The target is the motility quorum-sensing regulator from Thermodesulfovibrio.

Target sequence: MATRKKPAPKKKPHYDLCKFKNLFSNPGKRCITNTAFKGAGELGYMDEDEITDVIEKLSNKNFYKSMPSDRFPELWQDVYIFKDDENDIEIYIKIQIFENKAILVQFKEYKKEEI

Starting minibinder: MKMTLEQMQIKRSIAQRLLAIVERLMEQAKKNNSSEEYQKFLEKLHQILTWFIKRLTKKIEEAEA

Here is the predicted structure of the unmutated complex.
């Protein structure tokens, strides 16, 4: 559908999580956006190693949805929800692979507004 | 790069001292009727440090097991 600009979110990951984790483990192949760094700090993740530890623990069971980028709808972004059991919070993690780099786009508290 | 147990214990000790300072600042802010903005900032710092300390404490327990 070449003319559609806003595909609906989908229930399957767009990117291979193992590939993402492998790229993200390499400092030269990962990118953490300023938005993701700020969100991580607001949750007490004090440095890049703390963030990397969370990414290493992700599995496909954490997958939540895949959604198109607002700016570039052809570019998919995968969302995972990770539970920090110690602090009873859920972390919304948005990722993509672009030009063979693992990009952490968002890392923030997942807040359910409804039951 | 994984932290050693000693490094984790030092970081936790520093964070605990910072948490105590923030708690004293929160008490002073209440006594001084400081702005709502400042008090919310201190509450957020307290929350961040509390979350960090809990995660680090779990890691220390796992390393000691």
């Amino acid at each position: 559908m070449a003319t559609r600009k806003k595909p609906a979110p989908k229930k399957k990951p767009h990117y291979d999580l193992c590939k993402f984790k492998n790229l993200f483990s390499n400092p030269g192949k990962r990118c953490i956006t300023n938005t993701a760094f700020k969100g991580a700090g607001e949750l007490g993740y004090m440095d890049e190693d703390e963030i990397t530890d969370v990414i290493e623990k992700l599995s496909n069971k954490n997958f939540y949805k895949s959604m198109p980028s607002d700016r570039f709808p052809e570019l998919w972004q995968d969302v995972y929800i990770f539970k920090d059991d110690e602090n009873d919070i859920e972390i919304y993690i948005k990722i993509q692979i672009f030009e063979n780099k693992a990009i952490l786009v968002q890392f923030k508290e997942y807040k359910k507004e409804e039951i | 790069m994984k932290m050693t147990l000693e490094q984790m214990q030092i970081k936790r000790s520093i964070a605990q001292r910072l948490l105590a300072i923030v708690e004293r600042l929160m008490e002073q802010a209440k006594k001084n009727n400081s702005s709502e903005e400042y008090q919310k900032f201190l509450e957020k710092l307290h929350q961040i440090l509390t979350w960090f300390i809990k995660r680090l404490t779990k890691k220390i327990e796992e390393a000691e097991a």

Every structure and every shift in binding described here is a computed prediction that no measurement has confirmed.

## Variant 1: F52N

Q: F52, in the binder's second helix, rests against M46 in a target loop. What does F52N do?

A: The variant is far superior by the score and becomes the template, the design on which further mutations are made. N52 keeps the M46 contact, lies against target G44, and hydrogen bonds to the G44 backbone and to E50, though binder K44 loses its packing against target E42. A small amide probably suits these polar groups better than a ring that cannot hydrogen bond to them.

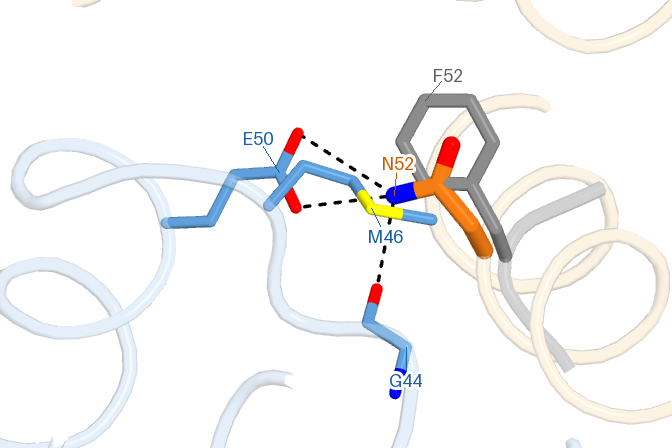
F52N beside target G44, M46 and E50, with the old side chain gray, the new one orange and target residues blue. Here and below, any dashes link polar atoms that lie close in one sampled model; the description keeps to bonds found in a majority of the models.

## Variant 2: W51F

Q: Neighboring W51 contacts target L43 and N87 and shares a backbone hydrogen bond with N87. How does W51F compare?

A: The two are about level by the score, so W51 stays. F51 preserves those interactions and also touches target I89. Either aromatic ring seems able to cover this partly hydrophobic patch.

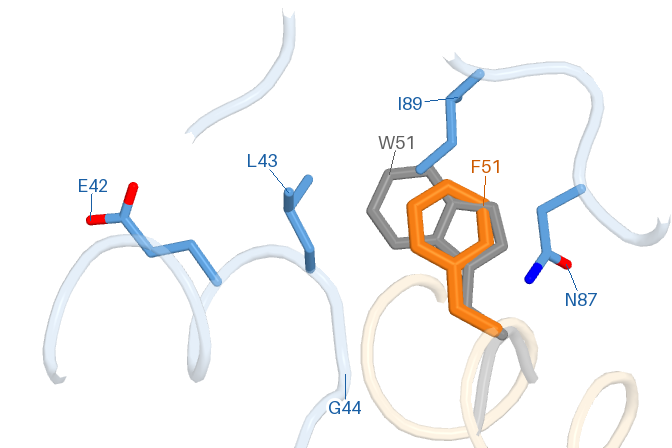
W51F with target E42, L43, G44, N87 and I89.

## Variant 3: K58E

Q: Farther along the second helix, K58 lies against target E86. What follows from the charge reversal K58E?

A: By the score it is far inferior, and the prediction no longer settles on a binding pose. A glutamate facing E86 would plausibly be repelled. K58 remains.

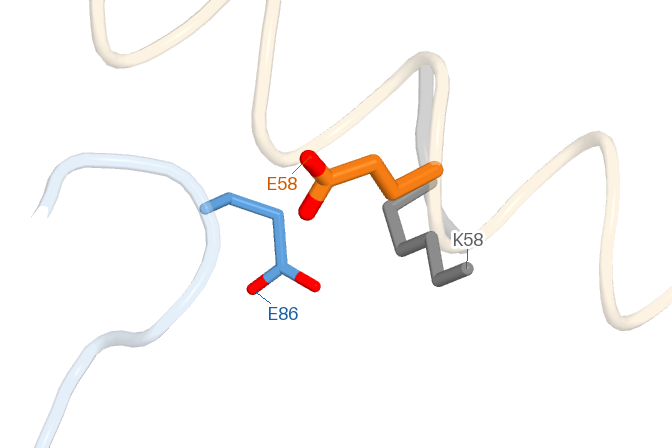
K58E near target E86, with the variant overlaid on the template's pose.

## Variant 4: K11R and K54E

Q: K11, in the binder's first helix, forms salt bridges with target D47 and D49, while K54, in the second, leans on target N87. How do K11R and K54E fare together?

A: The pair is far inferior by the score and is dropped. No reliable pose emerges. K11R conserves charge, whereas K54E brings an acid close to target E86, making it the likelier cause, but this variant cannot separate them.

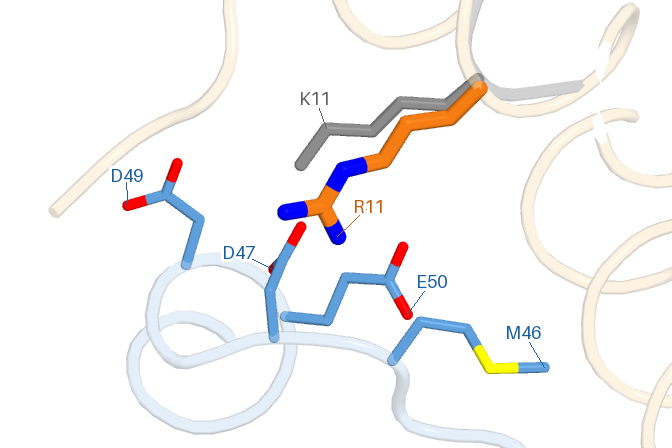
K11R near target M46, D47, D49 and E50, with the variant overlaid on the template's pose.

## Variant 5: K54S

Q: What if K54, which contacts target N87, is shortened to a neutral residue by K54S?

A: This variant is far inferior by the score, with no dependable placement on the target, and K54 is retained. Serine adds no negative charge, so losing lysine's reach or its positive charge appears costly in itself.

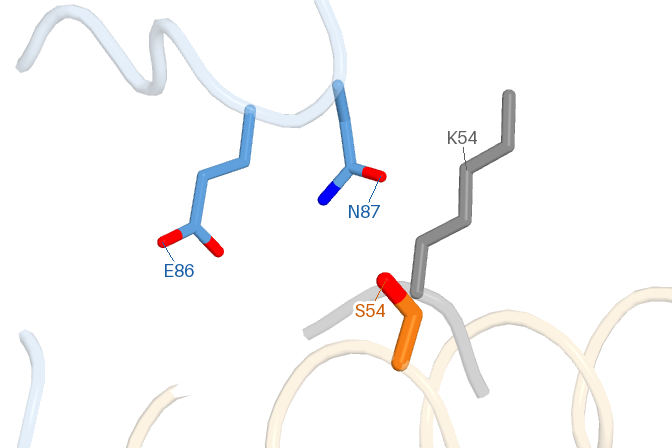
K54S with target E86 and N87.

## Variant 6: K44L

Q: Binder K44, in the second helix, only grazes target E42 in the template. What is the effect of K44L?

A: The result is far inferior by the score, and the pose becomes uncertain. So faint a contact hardly explains this, though lysine may supply a longer-range attraction to the acidic surface that leucine cannot. The template is unchanged.

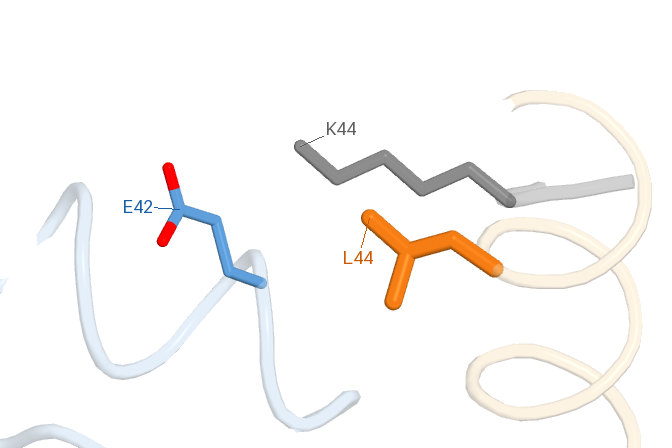
K44L with target E42.

## Variant 7: K2E and I48L

Q: K2, near the binder's N-terminus, brushes target E56, and I48, in the second helix, sits against target E42. What happens with K2E plus I48L?

A: Together they are far inferior by the score, and neither is kept. The model cannot place this binder with confidence. K2E may add repulsion, or leucine's different branching may fit poorly against E42; the two effects are not separated.

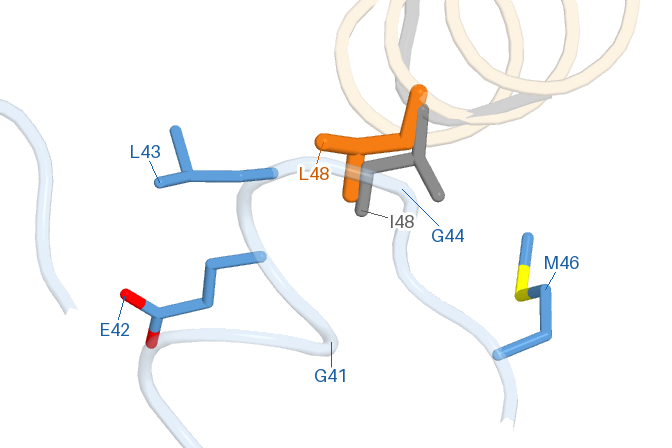
I48L near target G41, E42, L43, G44 and M46, with the variant overlaid on the template's pose.

## Variant 8: W51R and N52Y

Q: Binder W51 covers target L43 and N87, and N52 hydrogen bonds to the target's G44 backbone and E50. What comes of combining W51R with N52Y?

A: The combination is far inferior by the score and is set aside. R51 contacts N87 and I89 but leaves L43 and loses the backbone hydrogen bond. Y52 lies against M46 and E50 and hydrogen bonds to target D47, giving up both of asparagine's bonds. Binder K54 trades its N87 contact for a bond to the target's E86 backbone. Losses at either mutated position could be responsible.

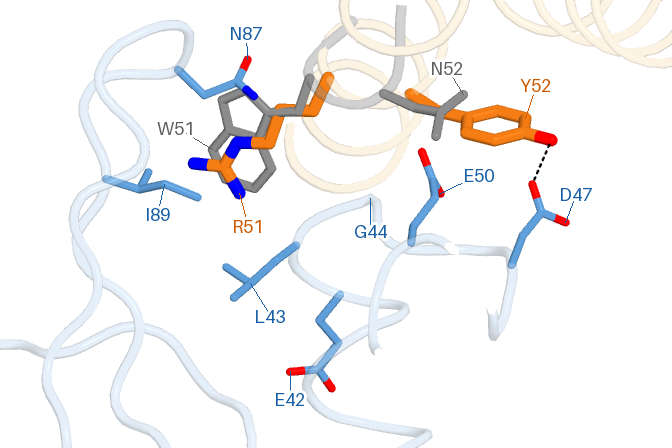
W51R and N52Y with target E42, L43, G44, D47, E50, N87 and I89.

## Variant 9: L56F

Q: L56, in the binder's second helix, makes only marginal contact with target E50. Where does L56F leave the design?

A: It is far inferior by the score, and no trustworthy pose is found. The contacts offer little explanation, although a bulkier ring might crowd E50 or disturb the binder's own packing. L56 stays.

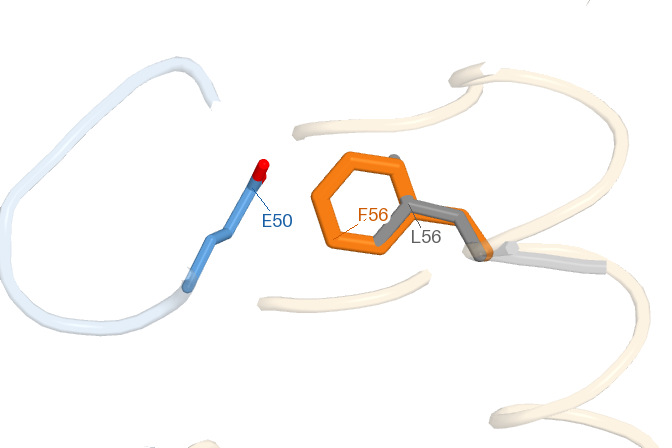
L56F near target E50, with the variant overlaid on the template's pose.

## Variant 10: N52Y

Q: Binder N52 touches target M46 and bonds to the G44 backbone and E50. What does N52Y do on its own?

A: Alone, it is inferior by the score, so N52 remains. Y52 contacts G44, M46 and E50 and bonds to target D47, but asparagine's hydrogen bonds are gone. Binder M3 gains contacts with target D47 and D49, while K54 leaves N87. As with phenylalanine, a ring seems a poorer match here than the amide. The steeper fall in variant 8 suggests that W51R added a cost there.

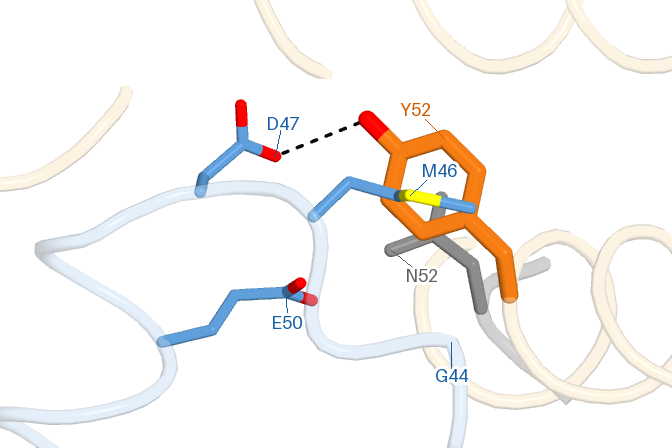
N52Y with target G44, M46, D47 and E50.

## Variant 11: R55K

Q: Binder R55 hydrogen bonds to the backbones of target L43 and G44 and to Y45, lies against Y45, and forms a salt bridge with D84. How does R55K compare?

A: Although the charge is conserved, the variant is far inferior by the score and lacks a convincing pose. Arginine's flat guanidinium group can donate hydrogen bonds in several directions at once, a network that lysine's single amino group probably cannot span. R55 is kept.

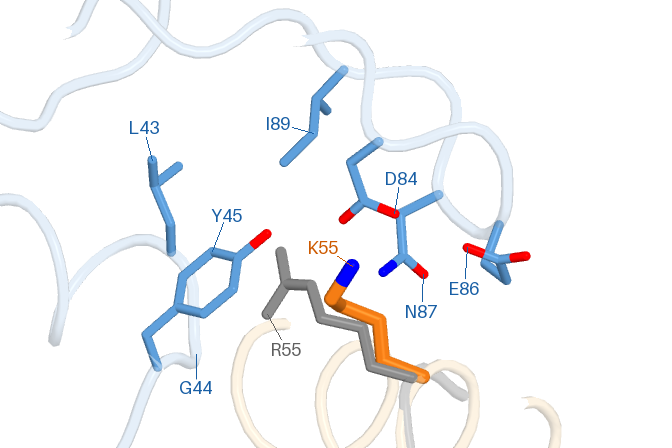
R55K near target L43, G44, Y45, D84, E86, N87 and I89, with the variant overlaid on the template's pose.

## Variant 12: K11Y and L56S

Q: Binder K11 pairs with target D47 and D49, and L56 skims target E50. What do K11Y and L56S do together?

A: This variant is inferior by the score and is not carried forward. Y11 contacts target M46 in place of the salt bridges, and S56 has no consistent partner. The binder shifts: W51 loses its backbone bond with N87 and meets target E109, while N52 moves from the G44 backbone to those of target G41 and E42. The salt bridges may help hold the pose, though L56S could also contribute.

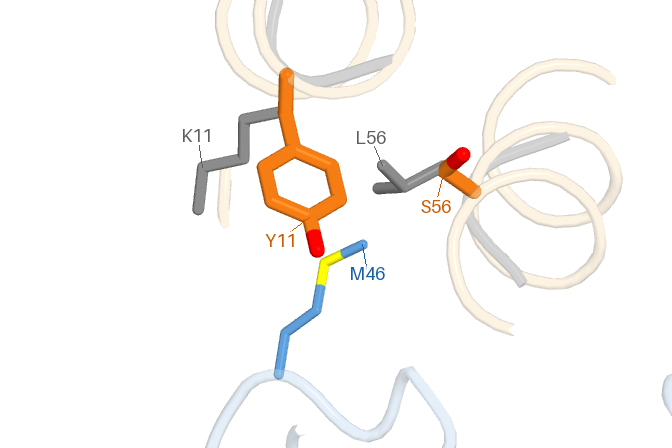
K11Y and L56S with target M46, the template binder overlaid on the variant's pose.

## Variant 13: M1I

Q: The binder's first residue, M1, lightly touches target D49. What does M1I change?

A: By the score the variant is essentially tied with the template, which keeps M1. I1 makes an equally faint contact, now with target S25, so this terminal position probably contributes little.

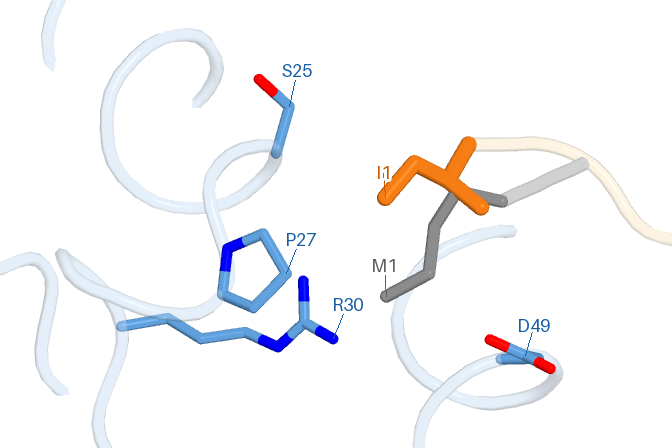
M1I with target S25, P27, R30 and D49.

## Variant 14: N52K and R55V

Q: Binder N52 and R55 both bond to the target's G44 backbone, with N52 also reaching E50 and R55 reaching L43, Y45 and D84. What results from N52K with R55V?

A: The double mutant is far inferior by the score, its placement is unresolved, and it is discarded. Valine cannot make any of arginine's polar side-chain interactions. Since even lysine fares badly at 55, R55V could account for the drop, leaving the effect of N52K unknown.

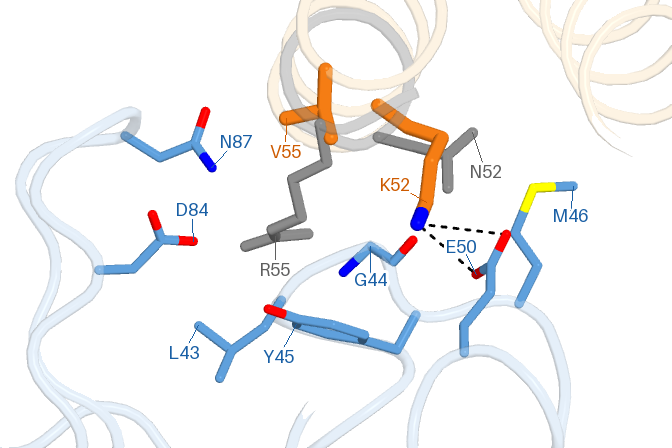
N52K and R55V with target L43, G44, Y45, M46, E50, D84 and N87.

## Variant 15: K58Q and K59T

Q: Binder K58 contacts target E86, and K59 forms a salt bridge with D53 in a target helix. How does the design respond to K58Q and K59T?

A: It is far inferior by the score, with no well-defined pose, so both lysines stay. Removing positive charges that face acids probably weakens the predicted attraction, but each mutation's share is unclear.

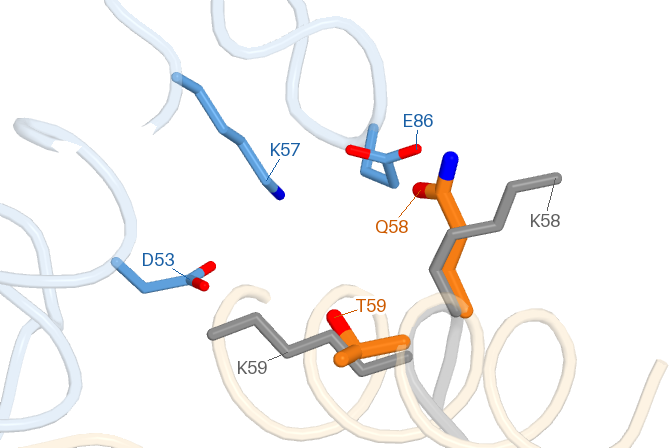
K58Q and K59T near target D53, K57 and E86, with the variant overlaid on the template's pose.

## Variant 16: L49F and K54R

Q: In the binder's second helix, L49 just reaches target M46, and K54 rests on target N87. What do L49F and K54R bring?

A: The variant is superior by the score and becomes the template. F49 packs against M46, R54 keeps the N87 contact and adds a hydrogen bond to it, and binder K44 again lies against target E42. Aromatic rings pair well with methionine, and arginine retains the length and positive charge that serine lacks. Either mutation or both may provide the gain.

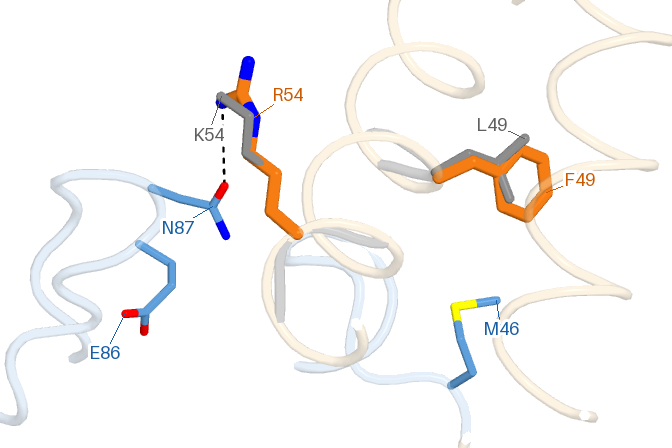
L49F and K54R with target M46, E86 and N87.

## What the target favors

The best design carries F52N, L49F and K54R. It is far superior to the start by the score, and its interface is predicted with confidence.

Its sequence: MKMTLEQMQIKRSIAQRLLAIVERLMEQAKKNNSSEEYQKFLEKLHQIFTWNIRRLTKKIEEAEA

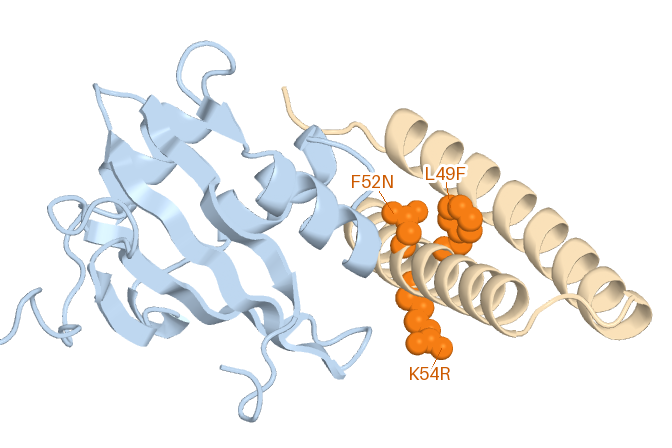
The final complex, with the target pale blue, the binder pale orange and side chains that differ from the start as orange spheres.

The predictions favor a binder whose second helix grips the target's loop around G44 and M46 and its surface from D84 to I89. At the center they prefer asparagine at binder position 52, bonding to the G44 backbone and E50, and arginine at 55, linking that loop to D84. Position 51 accepts tryptophan or phenylalanine against L43 and N87. Phenylalanine at 49 over M46 and arginine at 54 on N87 are favored as a pair.

Around this center, the predictions favor positive side chains facing the target's acids: binder K44 at E42, K58 at E86 and, on evidence from paired mutations only, K11 at D47 and K59 at D53. They argue against a ring at 52 or 56, lysine at 55, serine at 54, leucine at 44 and glutamate at 58. Even a lightly touching residue can matter, as K44 and L56 suggest.